# A minibinder against a bacterial polyketide cyclase

The binder covers a mixed surface on its target, a bacterial polyketide cyclase: a helix rich in aromatic residues, the loop leading into it, and neighboring strands bearing both polar and nonpolar side chains. The binder has 71 residues, forming three helices and a C-terminal tail.

Target sequence: MKSVAVFLVSSFMLPAFAGPVQDANKKLVTDFYNMAFNDHKPTEAAKKYFGPKYIQHNPNVPNGAAAFYNYFEGHFKKNPQSKAIIYRTLADGDLVALHLNSKLNDKDPGRAIVDIFRVENGKIVEHWDVVQPVPEKTANGNTMFDGQNEK

Starting binder: QELDTSGMTPLELLMYEKLLEAYENGEVTDEEYEELKKDIEMLKNGDPSVDEGKLFAAVMNAVFPDRPPFH

In silico complex, binder last:
């Protein structure tokens, strides 16, 4: 009578969660974005939240904080009602993605934006974006953000 | 008159090409075009009176007057 012992090695499949670092990075990037784009303080925001380098991947923009804050200081003077409405904040590793609507004023349907930031040592050091105009009509009747289009 | 683009940095070339395109499309005034073109040429020539970041902002505000080209 031969007994075969079968050893079961249980693998715990832990769900992938954003950790405390990712939670801190989401808050950091959100605080930066609100200061720059909703409080209209891009120079203060860059000074507070940018690291020694700010690497830029938008093809229209040079690296560095100066291009960012010089442009937006002028832009917000011309558009004092401009605001960004953040719908989603996602983090993975050292990256934070914001999904938002950037509006010139309350009547502007806006532009749908995904901004991606890299955080290093508690500072923002790298940026990517994609931008899409918000249309008046959609094939599905939904907004690009939350809910359905109004009639 | 067009600038000599040989030896421009990538940023200088981007600014000039965007400015020239906007001018050809009637989207910037003759005065804006000539002033910004002069500043781009001064930057190319290493003139220390030209702040690169401020020039970038001025060009992009003239070329993209309604909406930012980045966030």
């Amino acid at each position: 009578m031969k007994s075969v012992a079968v050893f079961l090695v249980s693998s715990f499949m832990l769900p992938a969660f954003a950790g405390p670092v990712q939670d801190a990075n989401k808050k950091l990037v959100t605080d930066f974005y609100n200061m720059a784009f909703n409080d209209h303080k891009p120079t203060e925001a860059a000074k507070k939240y940018f690291g020694p380098k700010y690497i830029q991947h938008n093809p229209n923009v040079p690296n560095g904080a100066a291009a960012f804050y010089n442009y937006f200081e002028g832009h917000f003077k011309k558009n004092p009602q401009s605001k960004a409405i953040i719908y989603r904040t996602l983090a993975d590793g050292d990256l934070v993605a914001l999904h938002l609507n950037s509006k010139l004023n309350d009547k502007d349907p806006g532009r749908a934006i995904v901004d991606i930031f890299r955080v290093e040592n508690g500072k923002i050091v790298e940026h990517w974006d994609v931008v899409q105009p918000v249309p008046e009509k959609t094939a599905n009747g939904n907004t690009m953000f939350d809910g359905q289009n109004e009639k | 008159q067009e600038l000599d683009t040989s030896g421009m940095t990538p940023l200088e070339l981007l600014m000039y090409e965007k400015l020239l395109e906007a001018y050809e499309n009637g989207e910037v005034t003759d005065e804006e075009y000539e002033e910004l073109k002069k500043d781009i040429e001064m930057l190319k020539n290493g003139d220390p009176s030209v702040d690169e970041g401020k020039l970038f902002a001025a060009v992009m505000n003239a070329v993209f007057p309604d909406r930012p080209p980045f966030h």

All structures and binding outcomes described here are computed, and none has been measured. Each variant is built on the best design so far, the current lead, and compared with it.

## The tail

The first variant changes binder Phe70 to Leu and His71 to Arg. Phe70 lies against target Asn58, Val61, Phe68, Tyr71 and Phe72, while His71 hydrogen-bonds to target Tyr33 and Ser102. Together, the substitutions shift predicted binding sharply for the worse and are dropped. No reliable pose emerges, and neither can be blamed alone.

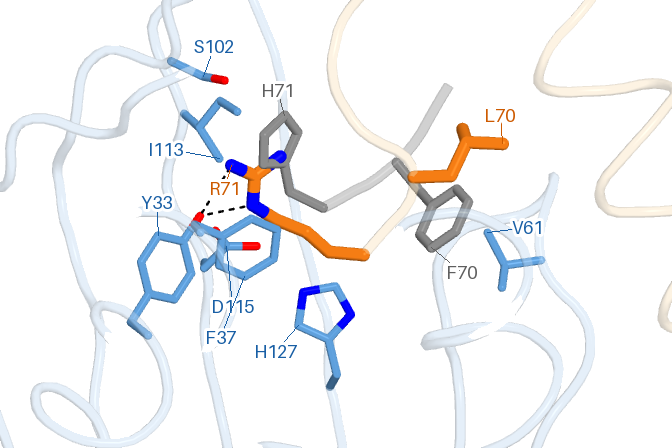
Binder Phe70 to Leu and His71 to Arg near target Tyr33, Val61 and Ser102, with old side chains gray, new ones orange and target residues blue. Throughout, dashed lines are the polar contacts of just the one model drawn; the text counts only contacts that most of the models share.

Binder Pro68, which rests on target Tyr71, Phe72 and His75, is changed to Lys. The modelled complex appears far less stable, so proline stays. The binder again finds no convincing placement, perhaps because the tail needs proline's backbone restraint.

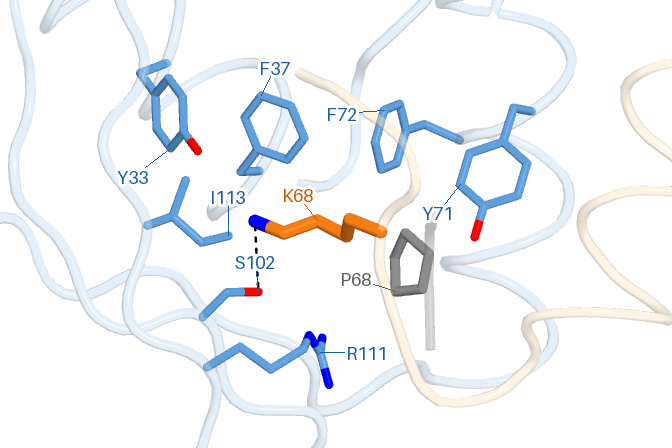
Binder Pro68 to Lys, with target Tyr71, Phe72 and Arg111.

## The third helix and the tip of the tail

Binder Gly53, in the third helix, only grazes target Asn70 and is changed to Tyr. In a word, the prediction is better, and this becomes the current lead. The ring lies against target Pro62, Ala66, Ala67 and Asn70, probably burying surface that glycine leaves exposed.

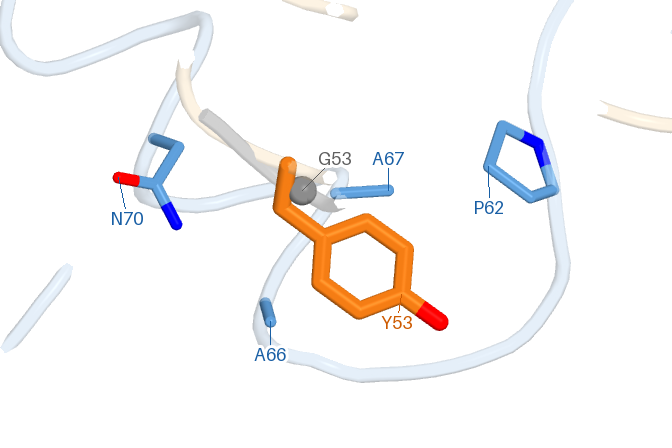
Binder Gly53 to Tyr, with target Pro62, Ala66, Ala67 and Asn70.

Binder His71 to Lys replaces a ring that contacts target Phe37, Ile113 and Ser102. With Lys in place, predicted binding is much weaker, and histidine stays. Lysine keeps these contacts and reaches target Asp115, so its own contacts do not explain the loss. Burying a charge beside nonpolar residues may be costly even with an acid nearby.

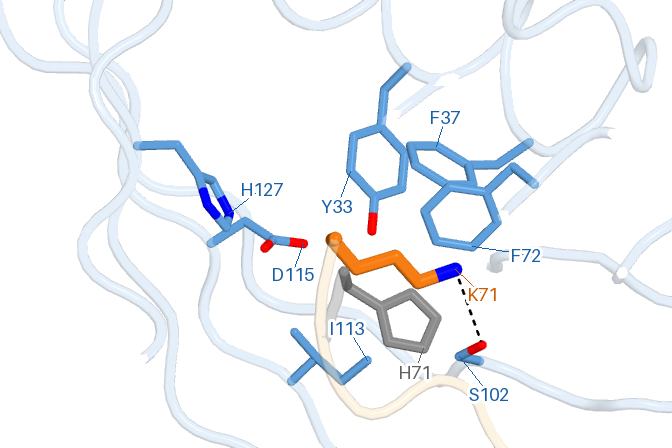
Binder His71 to Lys, with target Phe37, Ser102, Ile113 and Asp115.

Binder Asn61, in marginal contact with target Tyr71 and Lys78, is changed to Tyr. The substitution shifts predicted binding favorably and joins the current lead. The tyrosine packs against target Tyr71 and Gly74 and hydrogen-bonds to the backbone of target Tyr71 and His75. Its reach and hydroxyl group likely suit the opening left by the target's glycine.

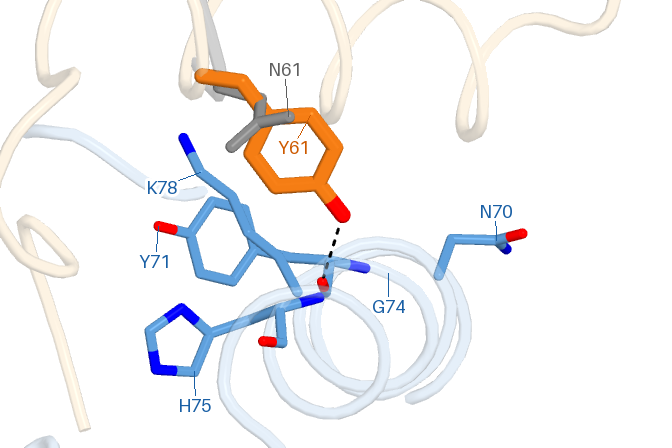
Binder Asn61 to Tyr, with target Tyr71, Gly74, His75 and Lys78.

## The tail and the second helix

Binder Pro68 to Tyr changes the residue lying on target Tyr71, Phe72 and His75. The predicted complex appears less stable, and the variant is set aside. The tyrosine makes no lasting contact, and binder Arg67 loses its salt bridge to target Asp108, suggesting that the tail has moved.

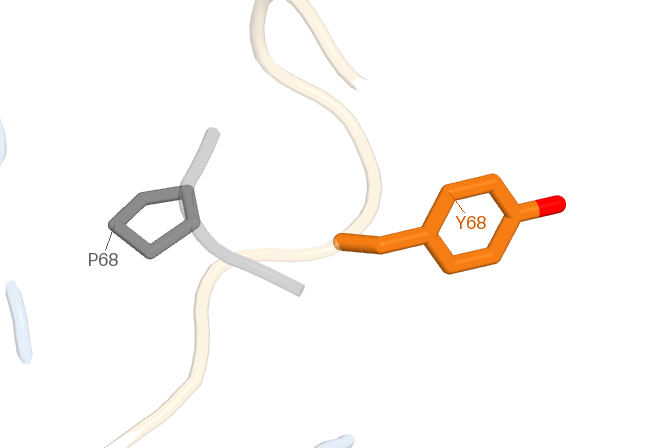
Binder Pro68 to Tyr, with the old binder laid onto the new pose and no target residue close enough to draw.

Binder Asp39, in the second helix and without steady target contact, is changed to Leu. The predicted effect is neutral, and the current lead keeps Asp. Leucine does not engage the target either, which probably explains the indifference.

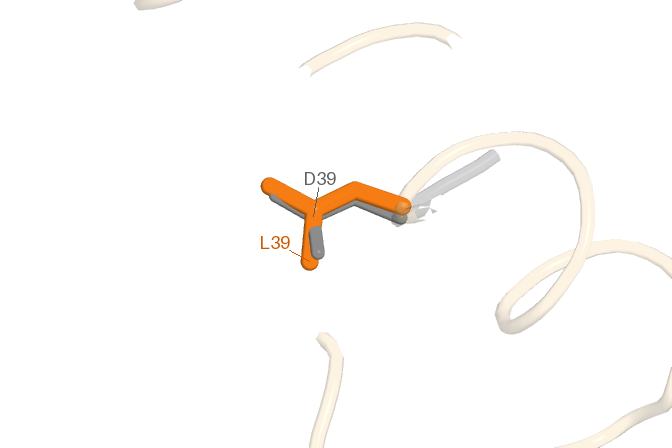
Binder Asp39 to Leu, with no target residue close enough to draw.

Binder Pro68, on its patch of target Tyr71, Phe72 and His75, is next changed to Asn. Computed binding is weaker than for the current lead, which stands. Asparagine hydrogen-bonds to target Tyr71, and its backbone to Arg111, but it loses target Phe72 and His75. The polar contacts apparently cannot replace proline's shape and rigidity.

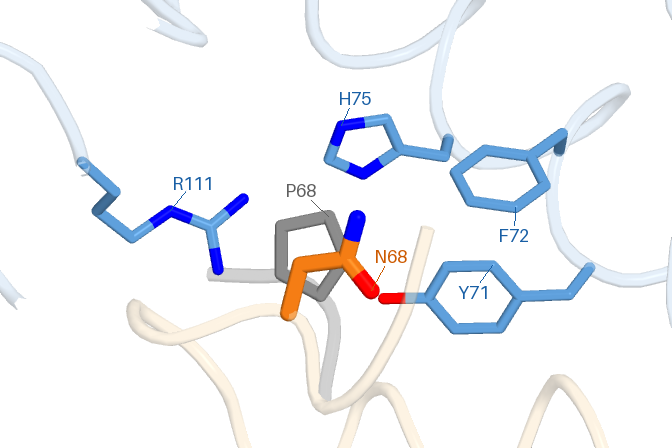
Binder Pro68 to Asn, with target Tyr71, Phe72, His75 and Arg111.

## The target loop and the base of the tail

One variant pairs binder Phe56 to Trp with Arg67 to Gly. Phe56 sits on target Val61, Pro62 and Ala67. Arg67 touches target Leu104 and forms a salt bridge with Asp108, but lies near the like charge of target Arg111. The pair moves predicted binding in a favorable direction, and both enter the current lead.

Tryptophan keeps the old contacts, adds target Asn60 and Tyr71, and hydrogen-bonds to the Asn60 backbone. Glycine gives up the salt bridge along with the repulsion, and the backbone of binder Asp66 now bonds to target Arg111. Fuller packing, relief of charge or both could account for the gain.

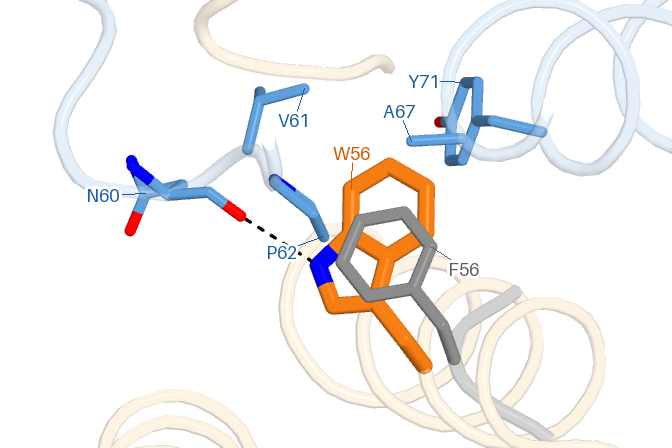
Binder Phe56 to Trp, with target Asn60, Val61, Pro62, Ala67 and Tyr71.

Binder Pro48 to Lys is combined with Phe64 to Tyr. Pro48 has no steady target contact, and Phe64 just brushes target Asn60. The modelled complex appears about as stable as before, and neither is adopted. The new residues are equally peripheral, so they probably have little to contribute.

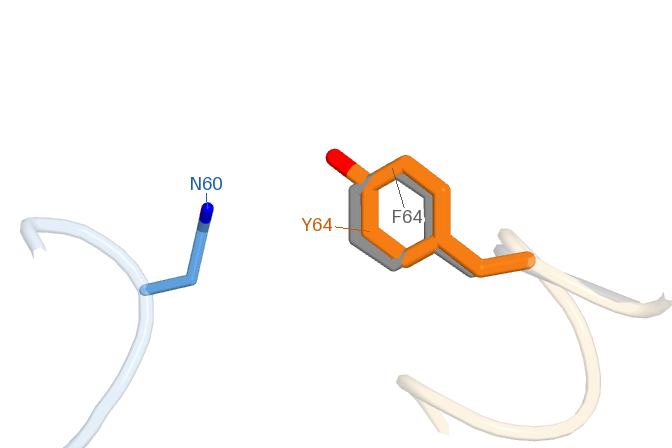
Binder Phe64 to Tyr, with target Asn60.

Binder Asp66, whose backbone bonds to target Arg111, is changed to Trp. The predicted verdict is worse, and Asp stays. The backbone bond survives, but the large ring finds nothing to pack against. Losing a negative charge near the target's arginine may matter, though the contacts leave the cause uncertain.

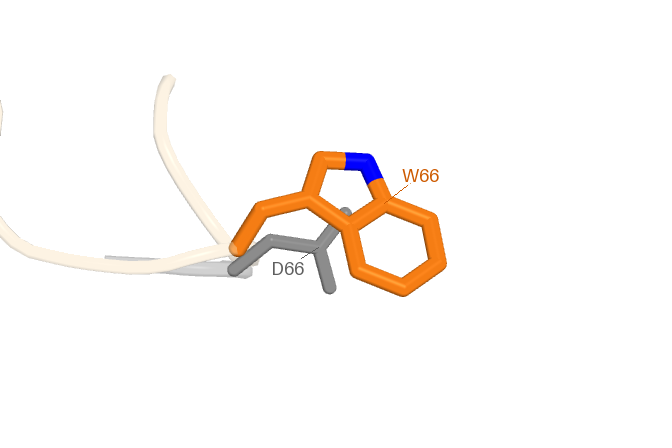
Binder Asp66 to Trp, with no target residue close enough to draw.

## Around the target's aromatic helix

Binder Phe70 to Val alters a residue touching target Asn58, Asn60, Val61, Tyr71 and Phe72. With Val in place, binding is expected to be weaker, so Phe is retained. Valine no longer reaches target Asn60 or Tyr71 and is probably too small to fill the site.

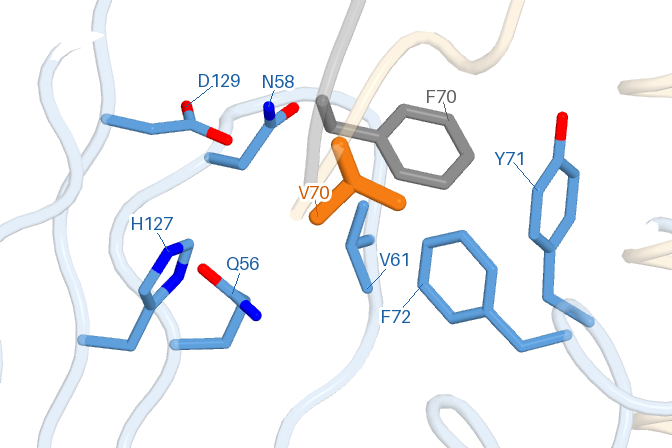
Binder Phe70 to Val, with target Asn58, Val61, Tyr71 and Phe72.

Binder Pro68 to Lys is repeated in the current lead, where the proline rests on target Tyr71. It shifts predicted binding unfavorably, though less severely than before, and is discarded. Lysine leaves target Tyr71 and only skims Arg111 and Pro133, while binder His71 loses its bond to target Tyr33. This again suggests that proline positions the tail.

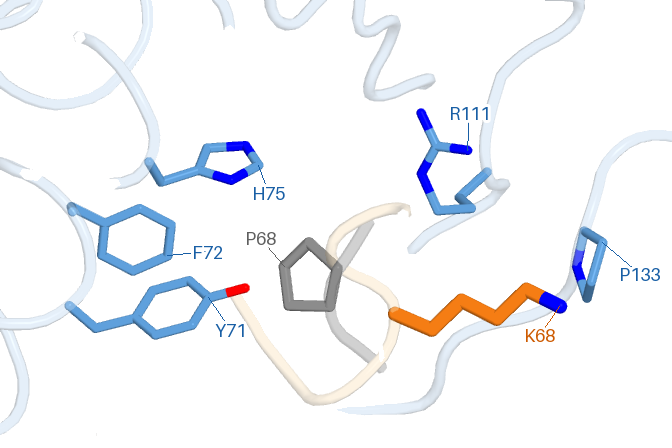
Binder Pro68 to Lys, with target Tyr71, Arg111 and Pro133.

Binder Leu11 to Phe accompanies Phe70 to Lys. Leu11 touches target Pro62, and Phe70 sits among target Val61, Tyr71 and Phe72. The computed complex appears far less stable, and both are dropped. Phe11 still touches target Pro62, whereas Lys70 abandons the nonpolar cluster for target Val131 and a backbone bond to Asn58. That makes lysine the likelier cause, although the pairing prevents a firm assignment.

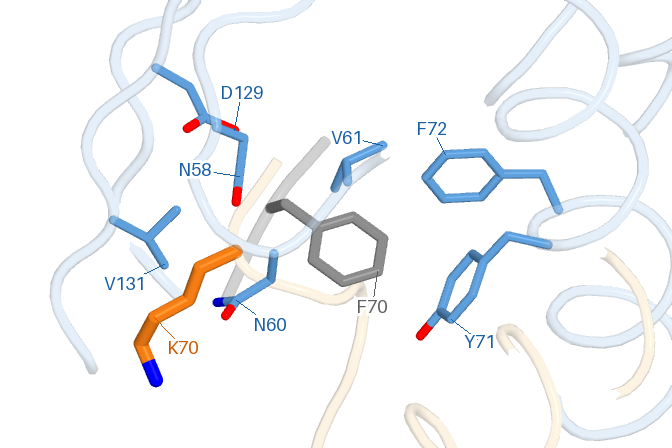
Binder Phe70 to Lys, with target Asn58, Val61, Tyr71, Phe72 and Val131.

Binder Ala57, which lies against target Tyr71, is changed to Leu. The prediction, in short, is much worse, and Ala stays. Leucine adds contact with target Asn70, but binder Tyr53 loses target Pro62, binder Trp56 loses packing on target Asn60, and binder Tyr61 loses its bond to the target Asn70 backbone. The extra bulk probably wedges the helices apart.

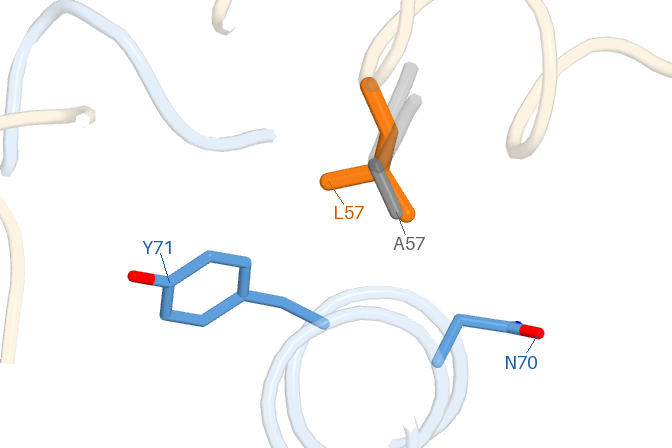
Binder Ala57 to Leu, with target Asn70 and Tyr71.

## The pocket on the target's strands

Binder His71 is changed to Gln. The histidine hydrogen-bonds to target Tyr33 and Ser102, packs against Phe37, Phe72 and Ile113, and bonds through its backbone to target Asp129. Predicted binding is about the same with Gln, and the current lead keeps His. Glutamine preserves those hydrogen bonds and adds one to target Arg111, while losing Phe72. An uncharged amide can evidently stand in for the ring.

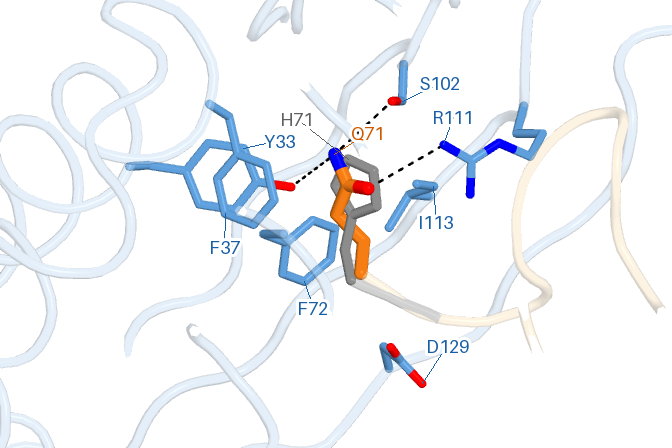
Binder His71 to Gln, with target Tyr33, Phe37, Ser102, Arg111 and Asp129.

## What the target asks of a binder

The best design carries Gly53 to Tyr, Phe56 to Trp, Asn61 to Tyr and Arg67 to Gly. It is predicted to bind far better than the starting design, with a confidently modelled interface.

Final binder: QELDTSGMTPLELLMYEKLLEAYENGEVTDEEYEELKKDIEMLKNGDPSVDEYKLWAAVMYAVFPDGPPFH

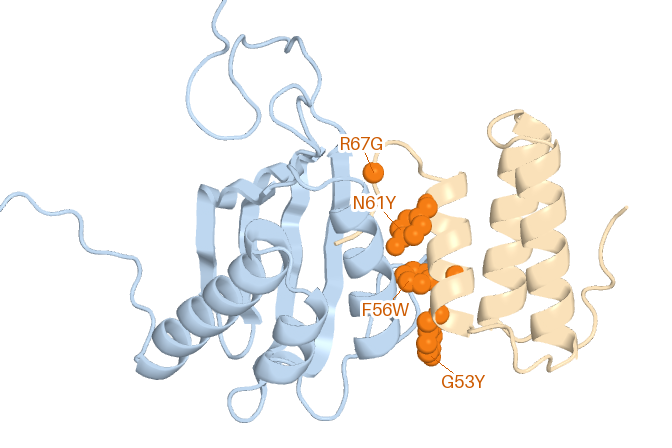
The whole final complex, with the target pale blue, the binder pale orange and side chains that differ from the start as orange spheres.

The predictions favor aromatic residues along the binder's third helix. Tyr53 covers the patch around target Pro62 and Ala67, and Tyr61 combines packing with hydrogen bonds to the target helix's backbone. Trp56 spans target Asn60 to Tyr71, though its benefit is not separated from that of binder Gly67. Among these rings, binder position 57 is best kept small.

In the binder's tail, the predictions favor proline at 68, a large nonpolar ring at 70 against target Val61, Tyr71 and Phe72, and His or Gln at 71 to bond with target Tyr33 and Ser102. They disfavor lysine in this stretch, a small side chain at 70, and tryptophan in place of Asp66. The substitutions tried at binder positions 39, 48 and 64, away from the interface or at its rim, make little predicted difference.